The target was a peptidylprolyl isomerase from Aequorivita, or possibly one domain of it. Its binding site was mostly helical, mixing acidic and polar side chains with hydrophobic ones.

Target sequence: MKKIASILILLLSISAFSQDPVFQKSNPKAEERAIEITNSYDLQLSLTEKQELLFQQKVAEFLIRRYKIESEFSGKEKLDLLYNLQREETAEMNDILTRPQMDVYKQVKPTIQPLETVEKE

The starting binder was an antibody Fv: VH: EVQLVESGGGLVQPGGSLRLSCAASGYTISNSIMNWVRQAPGKGLEWVGMINVLTGIIRYNQKFKDRFTISVDKSKNTLYLQMNSLRAEDTAVYYCARLPPDPLTNHLDYWGQGTLVTVSS VL: DIQMTQSPSSLSASVGDRVTITCRASKTISKLLAWYQQKPGKAPKLLIYSASKLQSGVPSRFSGSGSGTDFTLTISSLQPEDFATYYCQQFLSGKLTFGQGTKVEIK

Backbone model:
Amino acid sequence: MKKIASILILLLSISAFSQDPVFQKSNPKAEERAIEITNSYDLQLSLTEKQELLFQQKVAEFLIRRYKIESEFSGKEKLDLLYNLQREETAEMNDILTRPQMDVYKQVKPTIQPLETVEKE
Amino acid sequence: EVQLVESGGGLVQPGGSLRLSCAASGYTISNSIMNWVRQAPGKGLEWVGMINVLTGIIRYNQKFKDRFTISVDKSKNTLYLQMNSLRAEDTAVYYCARLPPDPLTNHLDYWGQGTLVTVSS
Amino acid sequence: DIQMTQSPSSLSASVGDRVTITCRASKTISKLLAWYQQKPGKAPKLLIYSASKLQSGVPSRFSGSGSGTDFTLTISSLQPEDFATYYCQQFLSGKLTFGQGTKVEIK
């Protein structure tokens, strides 16, 4: 049954994810940076306590992915990947923020979380 | 040449009210976070509260929440502190201070000279 | 709420001394700490922001370090104009807190 296999794969993925050595090694850096980024947004959005927690966790998750892209890629390819990652992060914030907060989030995001600029060619 | 100038301090009896003003020049407060900080004679610095002028969000030190009100007049580039039900322990120099317009910052880069409020019978 | 504890509350030092002031946060604030200098009758003046970054116009004898919960302000060679009270400050979750201050006095 595809359903049973899909459920088992998902459960195994959760367990492996929670025990990933790379996740543990990079968590302090991403977690500290996520505090800073979340605080900058909170000054603009006035996050609730629940929103702040969820927002910070989401930022940390995307920072880990950003750091991997930055370590493995360079130039235009890195910029394209970071751009797509940033768009994905923005889309996921819809589940945390209200519409008015989302409008301000998009407005300040280029300043708080600039896309790293790579020299042209 | 950012300048912040407080005014409106003076002698007031217990139970009285006073409104402090902080006139800003050299920048527009519309996109900034403005703060009130006080210092009782011989004592340390105590945060009173802040307003995010862009969003209208106000946060107070819980100690003052019921007695003090922060407001802004954008057209006059002026921050206000309305203090009600004043007590002897409210005797202090009251400063206004700003966070820089850069949303990545959470420090107070410019302070006014302060205005003295004395609550005495 | 995040509590900020400075140590010592006061100290006596001579011109030329190396002075160290510490600030501890009750929970992690990353690098989001500022240091201020205040002389009697004057408004506080920003010295250090983001734990270690020198504000424009501040002499290089001032330095800051730390991250997380433990922070240090160092004056490498104390000058006559450095006798003042020093405050640390954090501003997370929309609530701003100062340390209680450290008075640096002439010995």
């Amino acid at each position: 049954m595809k359903k049973i296999a899909s459920i088992l794969i998902l459960l195994l993925s959760i367990s492996a994810f929670s025990q990933d050595p790379v996740f543990q090694k990079s968590n302090p850096k991403a977690e500290e940076r996520a505090i800073e980024i979340t605080n900058s947004y909170d000054l603009q959005l006035s996050l609730t306590e629940k929103q702040e927690l969820l927002f910070q966790q989401k930022v940390a998750e995307f920072l880990i992915r950003r750091y991997k892209i930055e370590s493995e890629f360079s130039g235009k390819e890195k910029l394209d990947l970071l751009y797509n990652l940033q768009r994905e992060e923005t889309a996921e914030m819809n589940d945390i923020l209200t519409r008015p907060q989302m409008d301000v989030y998009k407005q300040v995001k280029p300043t708080i979380q600039p896309l790293e600029t790579v020299e042209k060619e | 040449e950012v300048q912040l100038v407080e005014s409106g301090g003076g002698l007031v009896q217990p139970g009285g009210s006073l409104r402090l003003s902080c006139a800003a020049s050299g920048y527009t407060i519309s996109n900034s976070i403005m703060n009130w900080v006080r210092q009782a004679p011989g004592k340390g610095l105590e945060w009173v509260g802040m307003i995010n002028v862009l969003t209208g969000i106000i946060r107070y030190n819980q100690k003052f929440k019921d007695r003090f009100t922060i407001s802004v007049d954008k057209s006059k580039n002026t921050l206000y502190l309305q203090m009600n039900s004043l007590r002897a322990e409210d005797t202090a120099v009251y400063y206004c201070a700003r966070l820089p317009p850069d949303p990545l910052t959470n420090h107070l880069d410019y302070w006014g000279q302060g205005t003295l409020v004395t609550v005495s019978s | 709420d995040i509590q900020m504890t400075q140590s010592p509350s006061s100290l006596s030092a001579s011109v030329g001394d190396r002075v160290t002031i510490t600030c501890r946060a009750s929970k992690t604030i990353s690098k989001l700490l500022a240091w201020y200098q205040q002389k009697p009758g004057k408004a506080p003046k920003l010295l250090i922001y983001s734990a270690s970054k020198l504000q424009s116009g501040v002499p290089s004898r001032f330095s800051g370090s730390g991250s997380g919960t433990d922070f240090t302000l160092t004056i490498s060679s104390l000058q006559p104009e450095d006798f003042a009270t020093y405050y640390c400050q954090q501003f997370l979750s929309g609530k701003l807190t100062f340390g209680q201050g450290t008075k640096v006095e002439i010995k």

Numbering runs sequentially along each chain rather than following an antibody scheme. The site centered on target residues E32 to S46, joined by E52, V108, T111 and I112. Every structure and binding outcome here came from computation, not experiment.

## Candidate 1: heavy-chain L99M/light-chain S93D

Heavy-chain L99 grazed target L43, while light-chain S93 hydrogen-bonded to target E52 and, through its backbone, to N39. With both replacements, the binder was predicted to rank far below the working design, still the starting antibody. No reliable pose emerged. Aspartate may have been repelled by E52, though the methionine could also have contributed.

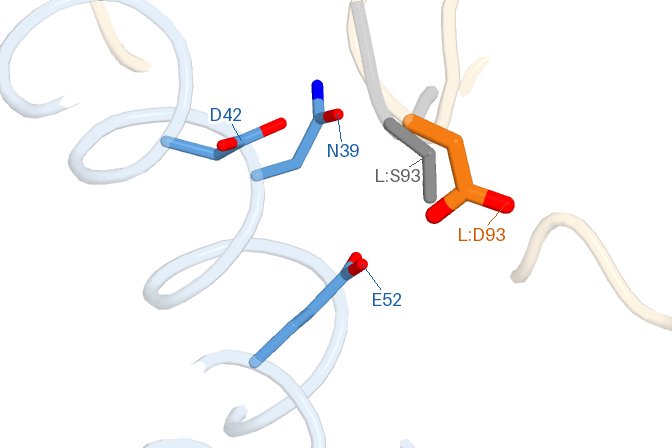
Light-chain S93D beside target N39, D42 and E52, with the old side chain gray, the new one orange and target residues blue. These views use one predicted model apiece and draw its polar contacts as dashes; the description keeps to bonds found in a majority of the models.

## Candidate 2: heavy-chain R59K/light-chain F91W

Heavy-chain R59 formed a salt bridge with target D42 and a hydrogen bond to S46. Light-chain F91 rested against target L43, its backbone bonded to N39. The variant was predicted to bind much less avidly, and its placement was uncertain. Lysine kept the charge but perhaps could not bridge both partners, or tryptophan was too bulky.

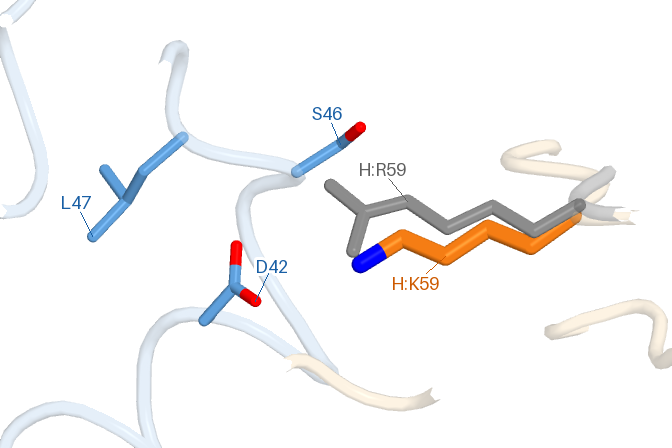
Heavy-chain R59K, laid onto the earlier design's pose, with target D42, S46 and L47.

## Candidate 3: heavy-chain N52I/R59P

In CDR-H2, N52 hydrogen-bonded to the backbone of target L43, and R59 held target D42 and S46. For predicted binding, the pair was strongly detrimental. The model gave no trustworthy pose, plausibly because neither new side chain could donate a hydrogen bond.

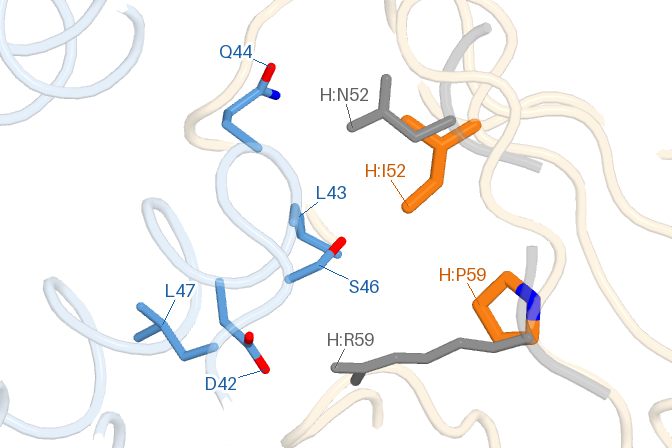
Heavy-chain N52I/R59P with target D42, L43, Q44, S46 and L47.

## Candidate 4: light-chain F91H/S93T

These CDR-L3 residues both bonded to target N39 through their backbones, with F91 also contacting L43 and S93 reaching E52. Following the replacements, the target was expected to be bound worse than by the working design. The pose was unresolved. Histidine may have been too polar for L43, or threonine's extra methyl may have crowded the loop.

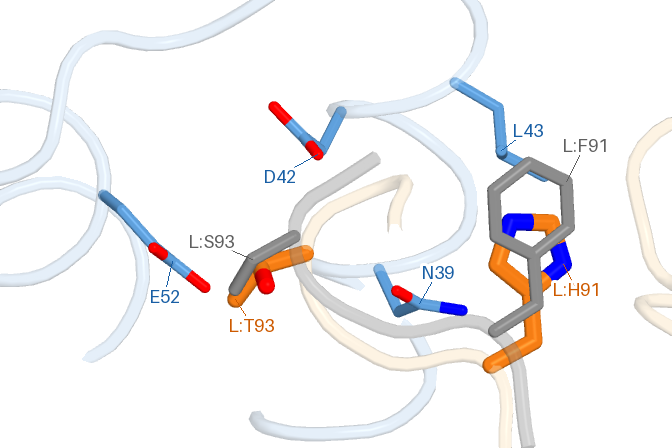
Light-chain F91H/S93T with target N39, D42, L43 and E52.

## Candidate 5: heavy-chain N106R

N106, in CDR-H3, only brushed target N39. Owing to N106R, the modelled complex weakened. Yet arginine lay against target N39, S40 and L43 and hydrogen-bonded to S40 and the N39 backbone. These contacts did not explain the loss, though confining a large, charged side chain may have cost more than they returned.

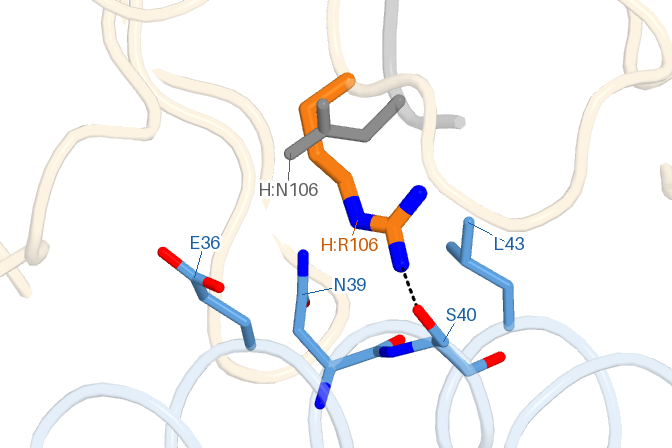
Heavy-chain N106R with target E36, N39, S40 and L43.

## Candidate 6: light-chain L32S

L32, in CDR-L1, leaned on target E36 and N39. Predicted binding after L32S was sharply reduced, with no dependable pose. Serine was probably too short to cover this part of the helix.

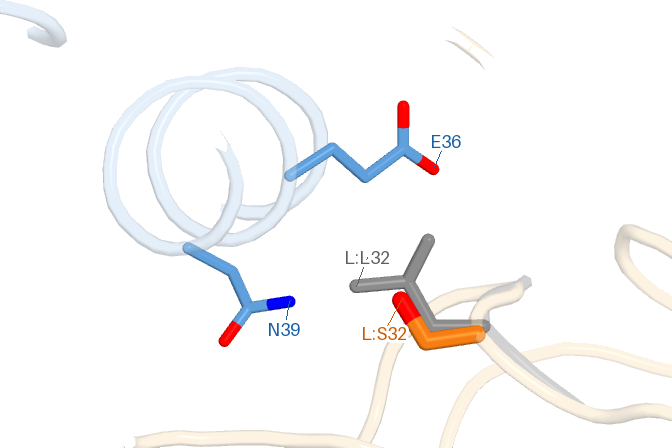
Light-chain L32S, laid onto the earlier design's pose, with target E36 and N39.

## Candidate 7: light-chain L32D/L92T

Light-chain L32 covered target E36 and N39, while L92 lightly met target I35 and N39. With L32D/L92T, the binder was predicted to rank far below the working design. It could not be placed reliably. Aspartate likely put an unwelcome charge beside E36, although its effect could not be separated from threonine's.

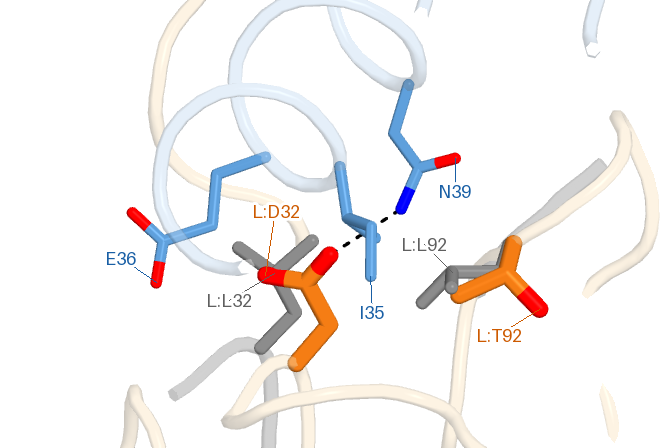
Light-chain L32D/L92T with target I35, E36 and N39.

## Candidate 8: heavy-chain P103L

P103, in CDR-H3, sat against target T111 and I112, its backbone hydrogen-bonded to S40. With P103L, the binder was predicted to bind far more avidly, and it became the working design. Leucine contacted target Q44, V108 and T111, so its longer nonpolar side chain probably filled the space between helices better. The gain came even though this model lacked the S40 bond and the backbone bond from light-chain S93 to target N39.

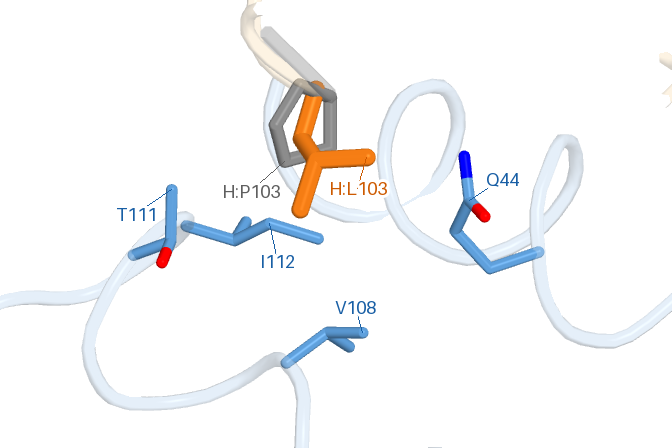
Heavy-chain P103L with target Q44, V108, T111 and I112.

## Candidate 9: light-chain K31R

K31, in CDR-L1, had only slight contact with target E36. For predicted binding, K31R was about neutral, and it was not kept. Arginine formed a salt bridge with target E32, but at the edge of the site, competition from water may have left that pairing worth little.

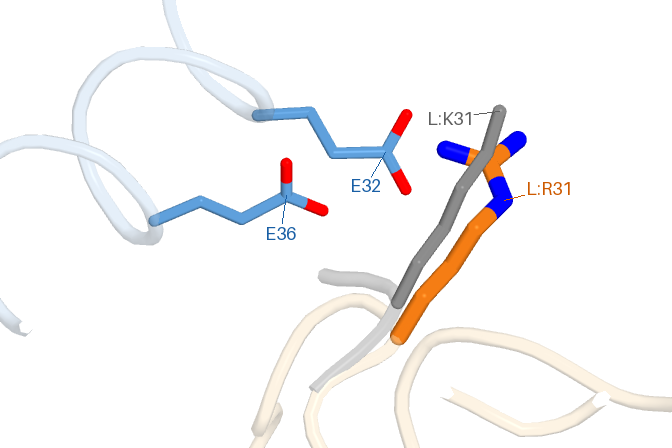
Light-chain K31R with target E32 and E36.

## Candidate 10: heavy-chain I58L/light-chain F91L

Heavy-chain I58 had no lasting target contact, whereas light-chain F91 met target L43 and bonded to N39 through its backbone. Following these replacements, the target was expected to be bound better, and both entered the working design. Heavy-chain L58 stayed clear of the target, and light-chain L91 kept both interactions. A compact aliphatic group may have suited L43 better than the rings tried there, but an indirect effect of I58L remained possible.

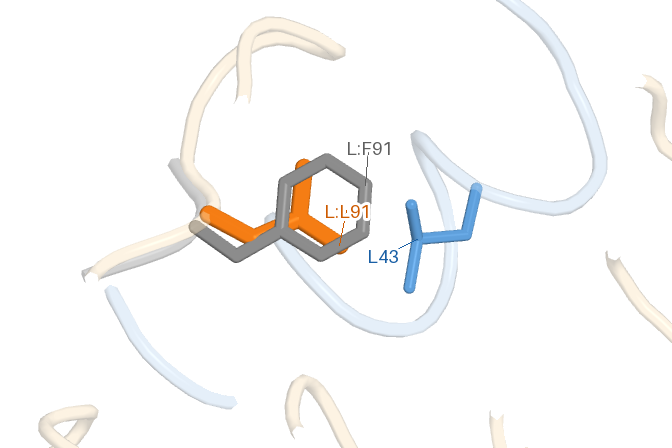
Light-chain F91L with target L43.

## Candidate 11: heavy-chain T55D/L99D

Heavy-chain T55 skimmed target Q44, and L99 skimmed target L43. Owing to the two aspartates, the modelled complex weakened greatly and lost any well-defined pose. Negative charge likely suited neither hydrophobic L43 nor an already acidic site, though which replacement mattered more was unclear.

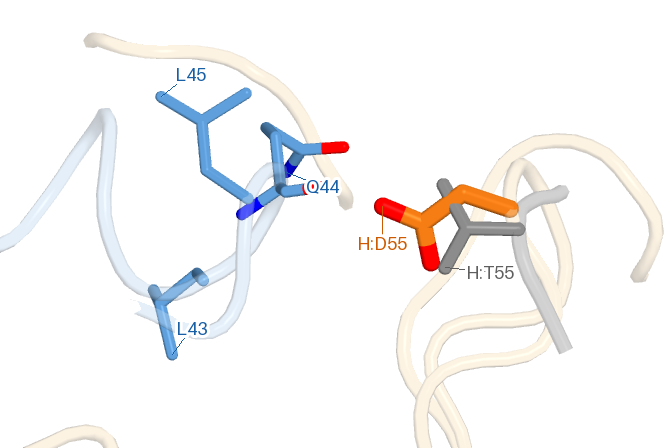
Heavy-chain T55D, laid onto the earlier design's pose, with target L43, Q44 and L45.

## Candidate 12: light-chain S93P

In the working design, light-chain S93 hydrogen-bonded to target E52. Predicted binding after S93P fell steeply. Proline only brushed target D42 and E52, and a new hydrogen bond from heavy-chain N106 to target N39 did not compensate. Together with the aspartate and threonine variants, this suggested a need for a small, unbranched hydrogen-bond donor.

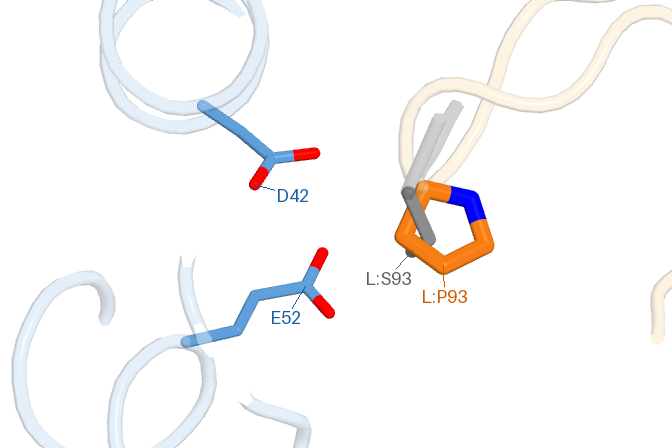
Light-chain S93P with target D42 and E52.

## Candidate 13: heavy-chain N106T/light-chain S30A

Heavy-chain N106 grazed target N39. Light-chain S30 lay along target E32, I35 and E36 and hydrogen-bonded to E36. With both replacements, the binder was predicted to rank above the working design, and it took over that role. Threonine lightly touched target N39 and L43, while alanine kept serine's packing without its hydrogen bond. Light-chain K31 now lay against target E32, forming a salt bridge with it and a backbone bond to E36. CDR-L1 may have settled better on the helix, but neither replacement could be credited alone.

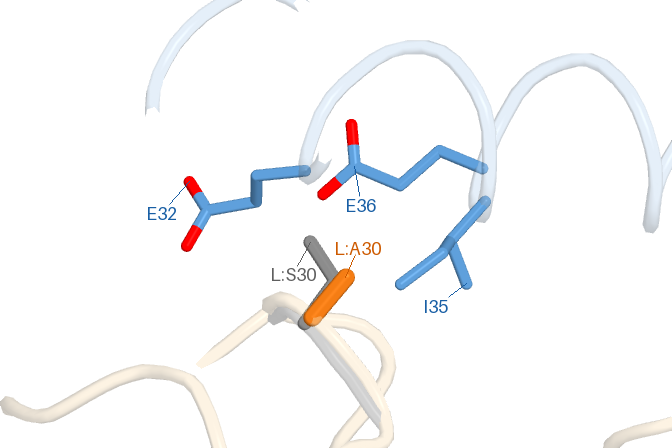
Light-chain S30A with target E32, I35 and E36.

## Candidate 14: light-chain L32Q

Light-chain L32 still rested on target E36 and N39. With L32Q, the binder was expected to bind much as before, so leucine stayed. Glutamine preserved both contacts and added a hydrogen bond to N39, while light-chain K31 lost its salt bridge to target E32. Given the serine and aspartate variants, sufficient reach without negative charge seemed to matter more than hydrophobicity.

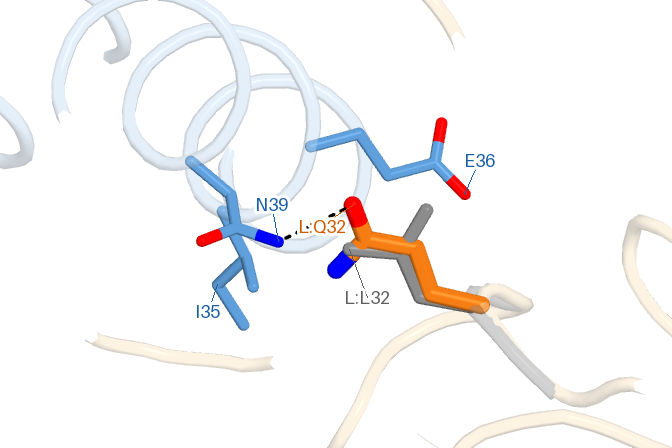
Light-chain L32Q with target I35, E36 and N39.

## What the predictions favored

The best design was candidate 13, carrying heavy-chain I58L/P103L/N106T and light-chain S30A/F91L. It was predicted to bind far better than the start, with a confidently modelled interface.

Final sequence: VH: EVQLVESGGGLVQPGGSLRLSCAASGYTISNSIMNWVRQAPGKGLEWVGMINVLTGILRYNQKFKDRFTISVDKSKNTLYLQMNSLRAEDTAVYYCARLPPDLLTTHLDYWGQGTLVTVSS VL: DIQMTQSPSSLSASVGDRVTITCRASKTIAKLLAWYQQKPGKAPKLLIYSASKLQSGVPSRFSGSGSGTDFTLTISSLQPEDFATYYCQQLLSGKLTFGQGTKVEIK

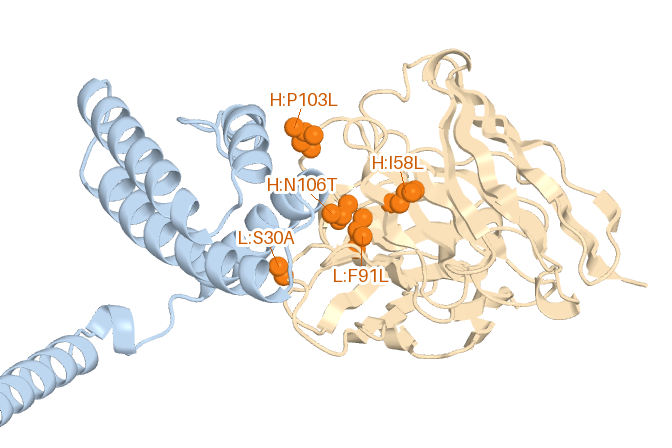
The whole final complex, with the target pale blue, the binder pale orange and side chains that differ from the start as orange spheres.

The predictions favored nonpolar side chains over the target's hydrophobic patches. The clearest case was heavy-chain L103 against target Q44, V108 and T111, with neighboring L104 on I112. Heavy-chain I33 and light-chain L91 covered target L43. Along the helix, light-chain position 32 needed a medium-sized, uncharged side chain, and alanine sufficed at light-chain 30.

Polar anchors completed the interface. Heavy-chain R59 held target D42 and S46, heavy-chain N52 bonded to Q44 and the L43 backbone, and light-chain S93 reached E52. The CDR-L3 backbone bonded to target N39 and D42, and in the final model the bonds missing from candidate 8 were present again.

The predictions disfavored serine at light-chain 32, proline at light-chain 93 and arginine at heavy-chain 106. Less certainly, since these came in pairs, they also disfavored adding aspartates near this acidic site, replacing heavy-chain N52 or R59, and placing tryptophan or histidine at light-chain 91.